Scientist: The binder covers a patch of strands, flanking helices and a loop on a DUF4136 domain-containing protein from Reyranella.

The target sequence is MRRLLVALTILLVAACSPAERMSYQVMGSGVAYETNKDEKVAGAYRAQGVYDSAMAKDGKVKPDEVRWRTLYNGLMTVQKDGYAYATIAGPLGISLKRTVTSTATGSSYTSHQWPGFAFVIRAYKADQERPAAARPIQGLIDESNRRAHAAAGTATN

The starting minibinder is MEIEDADKKARAKFIEDGKEIYATAYINVSSGEVLVKRDDDKFLTEYFAKIDVDENGKITLNILINGFDEIEVEILEQ

Structure prediction before any mutation:
Amino acid sequence: MRRLLVALTILLVAACSPAERMSYQVMGSGVAYETNKDEKVAGAYRAQGVYDSAMAKDGKVKPDEVRWRTLYNGLMTVQKDGYAYATIAGPLGISLKRTVTSTATGSSYTSHQWPGFAFVIRAYKADQERPAAARPIQGLIDESNRRAHAAAGTATN
Amino acid sequence: MEIEDADKKARAKFIEDGKEIYATAYINVSSGEVLVKRDDDKFLTEYFAKIDVDENGKITLNILINGFDEIEVEILEQ
């Protein structure tokens, strides 16, 4: 029996979603971010970010900025938890339904999808054996931050 | 995804940081999940990928290296 590879199949962060349970962070900004740690698998994280599609059409939110801020926020959480290296799968396109309340002309309620991005992050301690693809988390943070800032300065896609 | 869930198994090559990487790719075409076993590594690495299969069964595979750079993976022996 060849069982040693079970650890290698790890993966699949079943999409158990936290996606559907994401709480509001800032309603007026048109974005929401969440990073969830798998309670059973050490070092397994899912980072998600969504944006109001209407604000993206208006140029008030930049989808590419949301993409990279999603990854940045996830990596910051992972680093805060004491990990040193990570691999990243993604992005995976996601969409969540949210209710939006307009107060501009009187109360009105609309429900529409908030598109976004998810990343699966697998993290390793400095003294832990790790895959060749794993990279220092600080470098990944720096690159995701750079890309987020670059995207913030571009025209709306 | 487990290796057993892959629709396709293929030998693959891609360029990472200027270096040629040879690997075995385990591909689930419908989900877009790919597991990569690099020849110089004992671990599998998970990617999500853009996968296209033409009418002759030829696969085009693009992965994001650590979430950043889209890299075309050359499928060997197609």

Colleague: Every structure and binding change here is a computational prediction rather than an observation.

Scientist: What does E2L do, near the binder's N-terminus?

Colleague: It scores below the starting design. Neither glutamate nor leucine keeps a contact with the target. Elsewhere, binder Arg38 and Asp41 lose their packing with target Ala133 and Pro131, respectively, so the effect may be indirect.

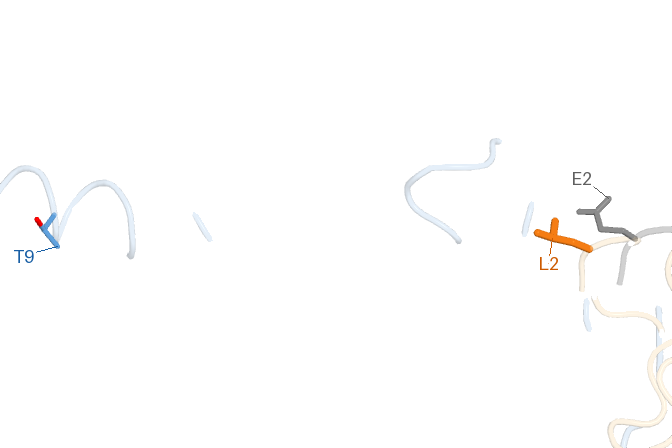
E2L near target Thr9, with the old side chain gray, the new one orange and target residues blue. Here and below, any dashes link polar atoms that lie close in one sampled model; the discussion ignores those that don't recur across predictions.

Scientist: And F48L, on the binder's fourth strand?

Colleague: Predicted binding is greatly reduced. Phe48 lies against target Ala89, Gly90, Leu92 and Val120, while the leucine version has no reliable docked position. This nonpolar patch probably needs a broad ring to cover it.

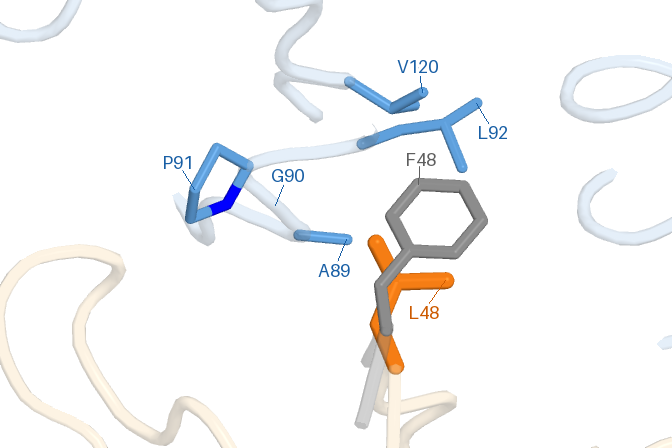
F48L with target Ala89, Gly90, Leu92 and Val120.

Scientist: What about F68N, in a binder loop?

Colleague: That scores far below the start. Binder Phe68 nestles among the target's helical Trp68, Leu71, Leu140, Glu143, Ser144 and Arg147, and its backbone hydrogen-bonds to Arg147. With asparagine the complex becomes uncertain, presumably because a small polar group poorly replaces that ring.

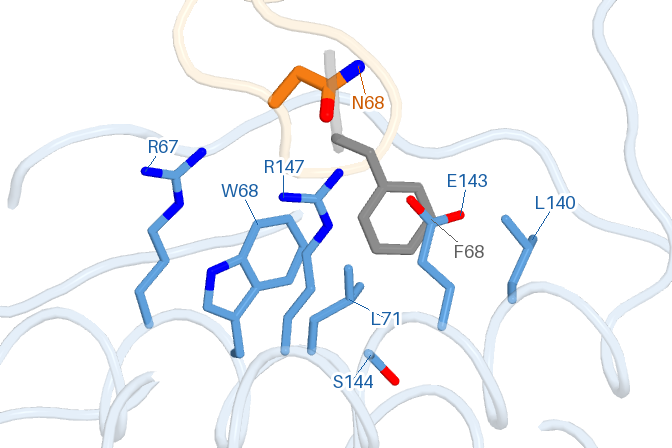
F68N with target Trp68, Leu71, Leu140 and Arg147.

Scientist: How does L44K fare?

Colleague: It is expected to hurt badly, leaving no dependable binding arrangement. Binder Leu44 has no lasting target contact, so the contacts don't explain this. It might support its own loop.

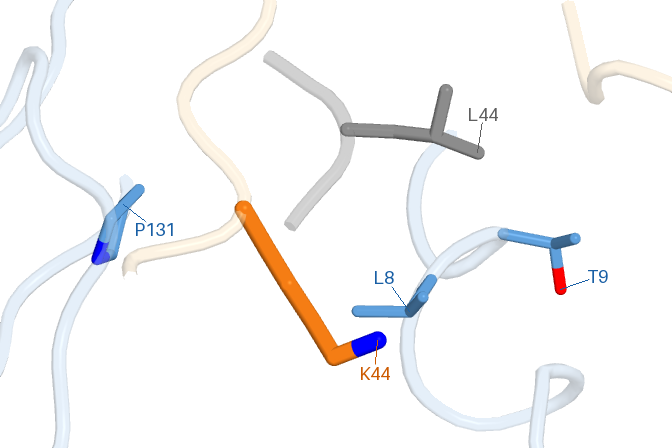
L44K laid onto the earlier pose, with target Leu8, Thr9 and Pro131.

Scientist: And D41A, in the same loop?

Colleague: Predicted binding falls sharply. Binder Asp41 rests against target Pro131 and Ala132 and hydrogen-bonds to the Ala132 backbone. Alanine's side chain cannot make that bond, which may be why this variant cannot be placed with confidence.

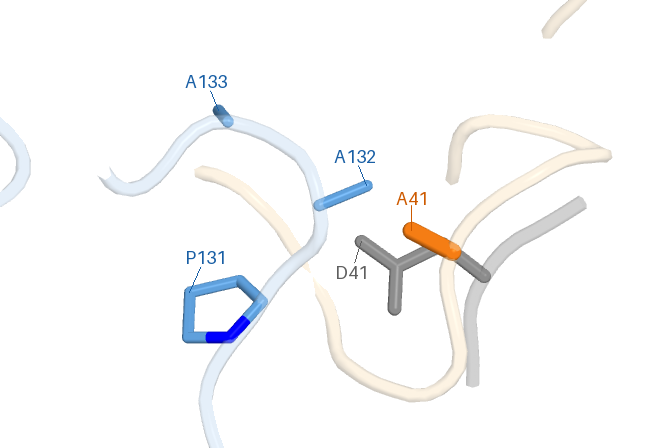
D41A laid onto the earlier pose, with target Pro131, Ala132 and Ala133.

Scientist: What happens with N66D?

Colleague: Predicted binding is improved, and this becomes the working design. Binder Asn66, in a loop, only grazes the target around Ile88 and Arg135. Aspartate forms a salt bridge and a backbone hydrogen bond with Arg135. It is nearly the same size, so the negative charge is the likely advantage.

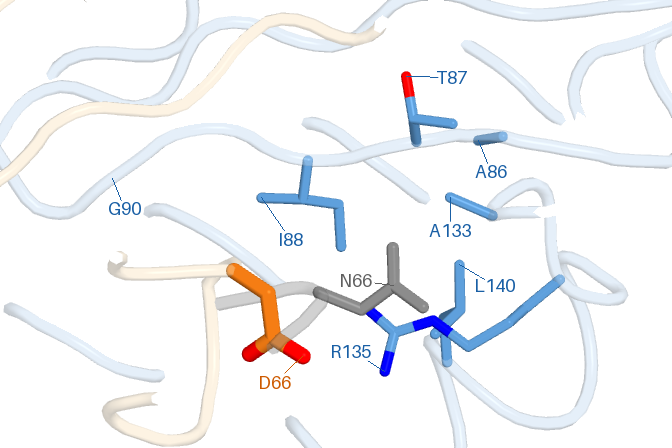
N66D with target Ile88, Ala133, Arg135 and Leu140.

Scientist: What about L61K, on the fifth strand?

Colleague: It scores above the working design and is carried forward. Neither leucine nor lysine steadily touches the target. Binder Arg38 gains packing against target Ala132, but the contacts offer no direct explanation.

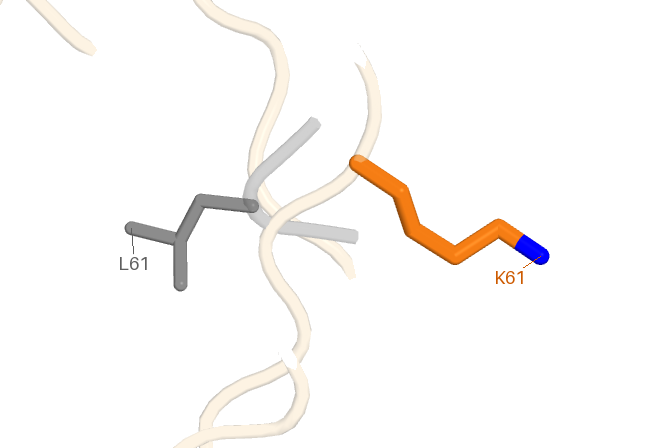
L61K, with no target residue close enough to draw.

Scientist: How about F48Y?

Colleague: Predicted binding is essentially unchanged, so phenylalanine stays. Tyrosine covers the same target Ala89, Gly90, Leu92 and Val120, while binder Phe68 gains a backbone hydrogen bond to target Arg67. Alongside the leucine result, this suggests that the ring matters and an added hydroxyl is tolerated.

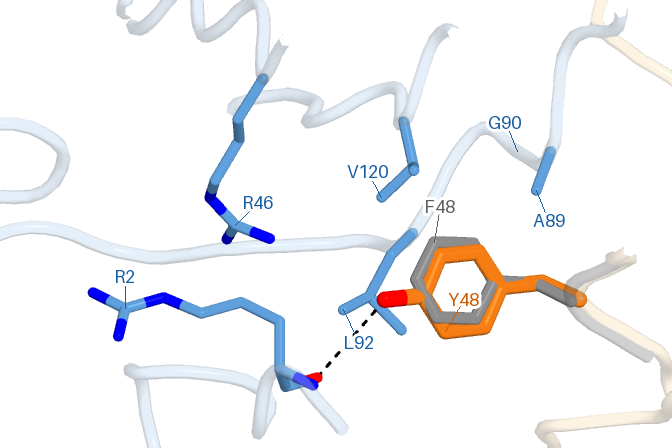
F48Y with target Ala89, Gly90, Leu92 and Val120.

Scientist: And the loop swap F43T?

Colleague: It is expected to hurt considerably. Binder Phe43 stretches along target Glu129, Arg130 and Pro131, whereas threonine reaches only Pro131 and seems too short for this surface. Binder Lys42 also loses its salt bridge to Glu129.

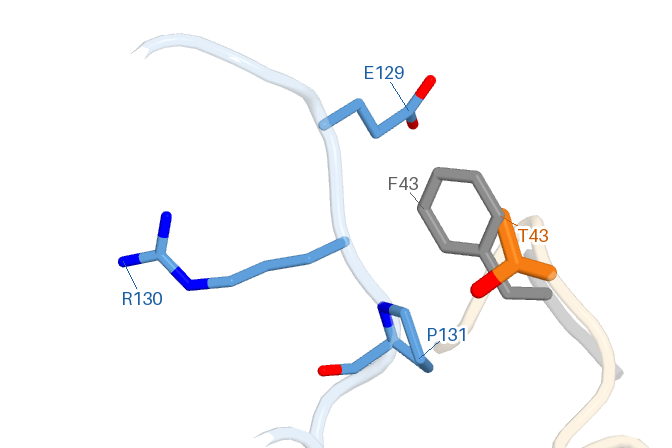
F43T with target Glu129, Arg130 and Pro131.

Scientist: What does K42N do?

Colleague: It scores about level with the working design, which keeps lysine. Asparagine gives up the salt bridge to target Glu129 and makes no steady contact instead. That bridge looks dispensable, pointing to lost packing as the main problem with F43T.

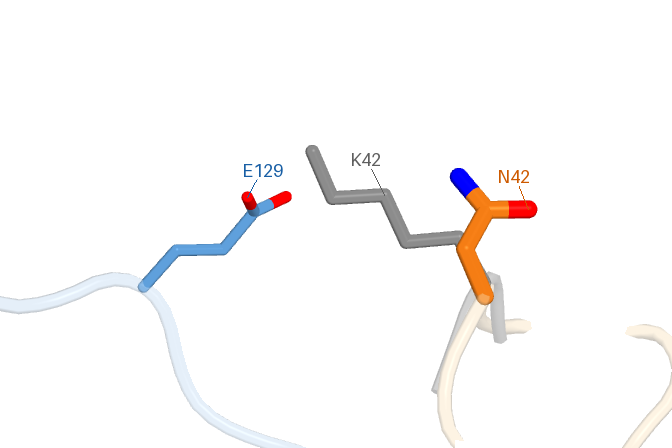
K42N with target Glu129.

Scientist: And F43M?

Colleague: Predicted binding stays much the same, and the swap is not adopted. Methionine spans target Glu129, Arg130 and Pro131 as phenylalanine does, although binder Arg38 slips off target Ala132. Nonpolar reach appears to matter more here than aromaticity.

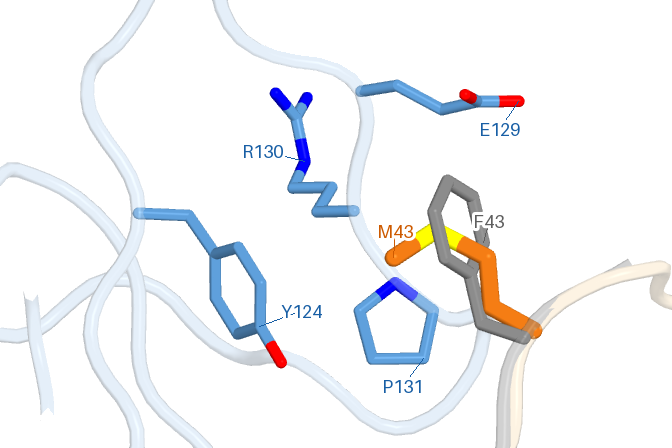
F43M with target Tyr124, Glu129, Arg130 and Pro131.

Scientist: Where does F68A land?

Colleague: Far below the working design. Of the ring's packing partners, alanine retains only target Trp68 and Arg147. Binder Asp66 loses its backbone bond to target Arg135, and binder Asp69 its salt bridge to Arg147. New contacts from binder Lys42 and Gly67 apparently cannot offset an underfilled pocket.

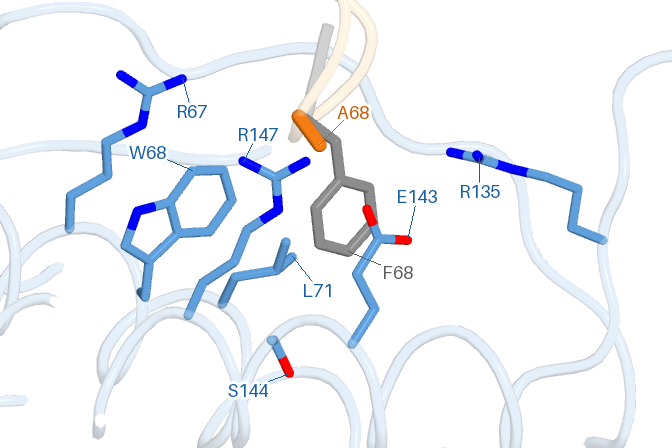
F68A with target Trp68, Leu71, Glu143 and Arg147.

Scientist: What about F68Q?

Colleague: Predicted binding is again greatly reduced, with no trustworthy placement of the binder. Glutamine is longer than asparagine but still polar, and probably cannot replace the ring's packing against target Trp68, Leu71 and Leu140.

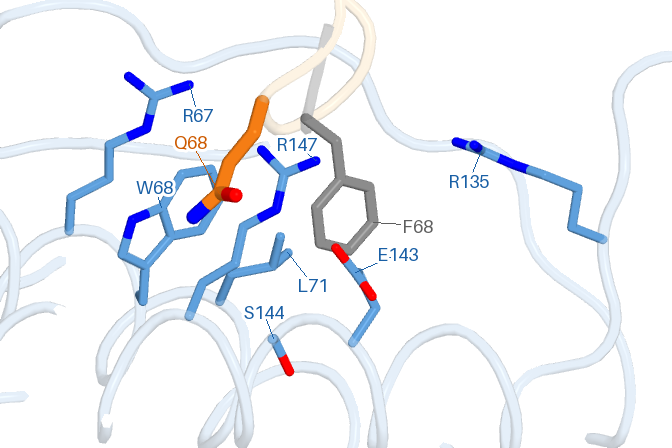
F68Q laid onto the earlier pose, with target Trp68, Leu71 and Arg147.

Scientist: And F68W?

Colleague: It scores below the working design, though less severely. Tryptophan keeps the ring's packing partners and adds target Ile88 and Arg135, but loses the backbone bond to Arg147. The backbone bond to target Gly90 shifts from binder Ile65 to Asp66, which loses its own to Arg135. The bulkier ring seems to displace the loop.

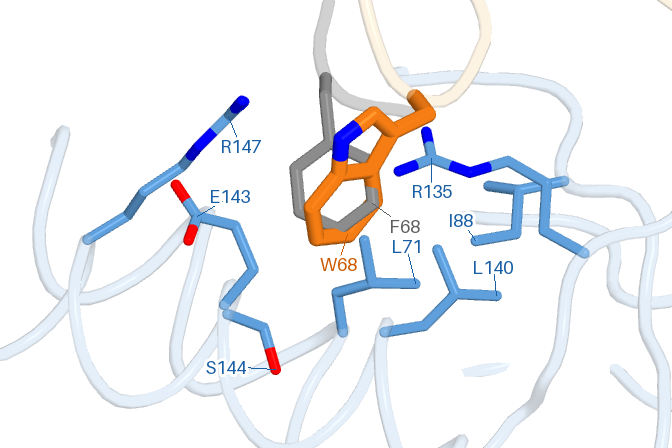
F68W with target Leu71, Ile88, Arg135, Leu140 and Arg147.

Scientist: How does Y47F do, on the fourth strand?

Colleague: It is expected to hurt. Binder Tyr47 only brushes target Ile88, Ala89 and Ala133, and phenylalanine brushes just the first two. The hydroxyl seems useful, but such faint contacts don't show why.

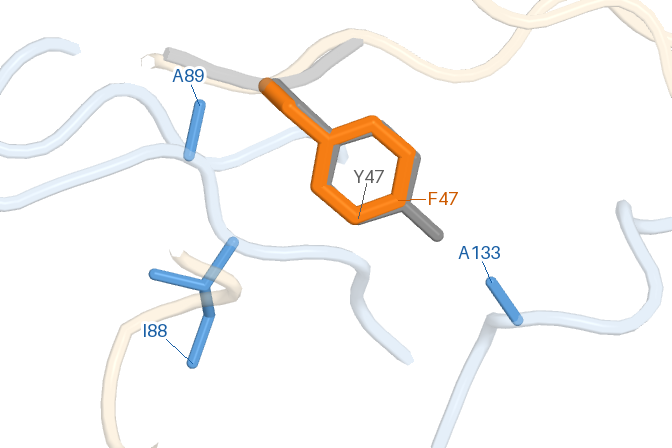
Y47F with target Ile88, Ala89 and Ala133.

Scientist: What about G67Q?

Colleague: Predicted binding is reduced. Binder Gly67 makes a backbone-to-backbone hydrogen bond with target Gly90. Glutamine trades that for packing against target Ile88 and a backbone bond to target Arg67. Binder Ile65 also loses its hold on Gly90, and Asp66 its backbone bond to Arg135. Glycine may permit a loop shape that a side chain disturbs.

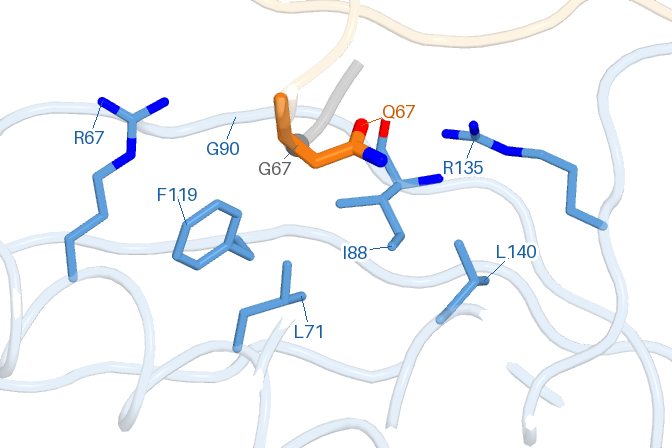
G67Q with target Arg67, Ile88, Gly90 and Arg135.

Scientist: And I65K, on the fifth strand?

Colleague: That is expected to help, and it joins the working design. Lysine preserves isoleucine's backbone bond and packing with target Gly90. It also lies against target Pro91 and hydrogen-bonds to its backbone, so a long side chain with a donor at its tip seems to suit this spot.

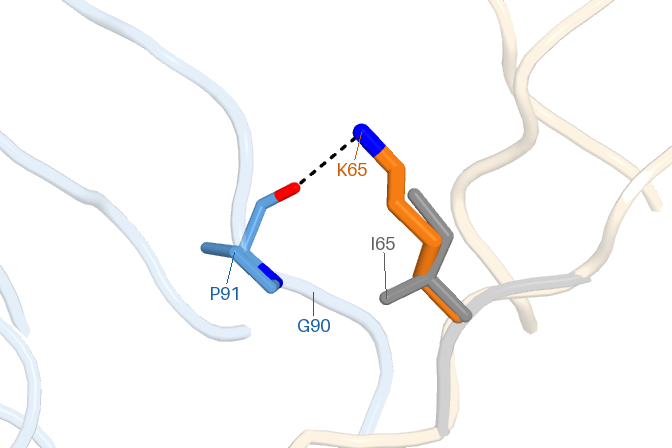
I65K with target Gly90 and Pro91.

Scientist: What does R38L do, on the third strand?

Colleague: It scores far below the working design. Binder Arg38 touches target Ala132, while leucine makes no lasting contact, and binder Lys65 loses its hydrogen bond to target Pro91. Since F43M sheds the Ala132 contact without an evident penalty, that loss alone probably doesn't explain the drop.

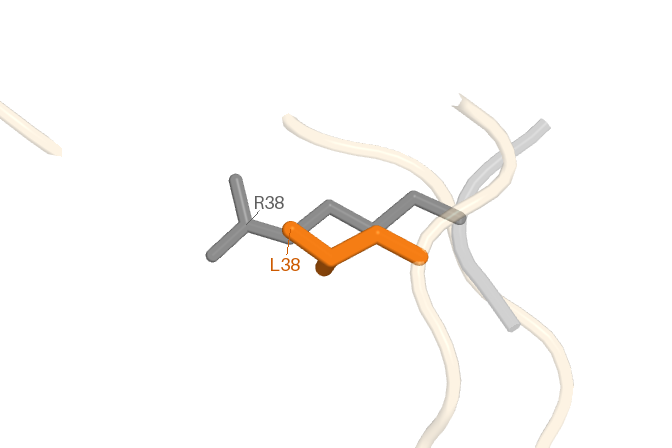
R38L with the old binder laid onto the new pose and no target residue close enough to draw.

Scientist: Which design is best overall?

Colleague: The one combining N66D, L61K and I65K. It scores far above the start, and its interface is predicted with confidence.

Its sequence is MEIEDADKKARAKFIEDGKEIYATAYINVSSGEVLVKRDDDKFLTEYFAKIDVDENGKITKNILKDGFDEIEVEILEQ

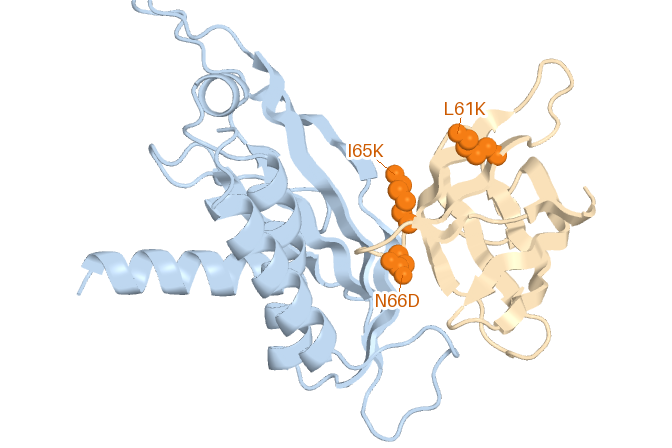
The final complex, with the target pale blue, the binder pale orange and the changed side chains as orange spheres.

Scientist: So what does this target want from a binder?

Colleague: The predictions favor phenylalanine at binder position 68, between the target's helices, and phenylalanine or tyrosine at 48, over its strands. Along the target's Glu129 to Ala132 loop, they favor a long nonpolar side chain at 43 and hydrogen-bonding aspartate at 41, while the salt bridge from 42 appears optional. Around these belong lysine at 65 reaching target Pro91, aspartate at 66 pairing with target Arg135, and glycine at 67 bonding to target Gly90.

They argue against shrinking the side chains at 41, 48 or 68, a short one at 43, and polar amides or tryptophan at 68. They also favor Lys61 and retaining Glu2, Arg38, Leu44 and Tyr47 in the binder, even though these touch the target little or not at all.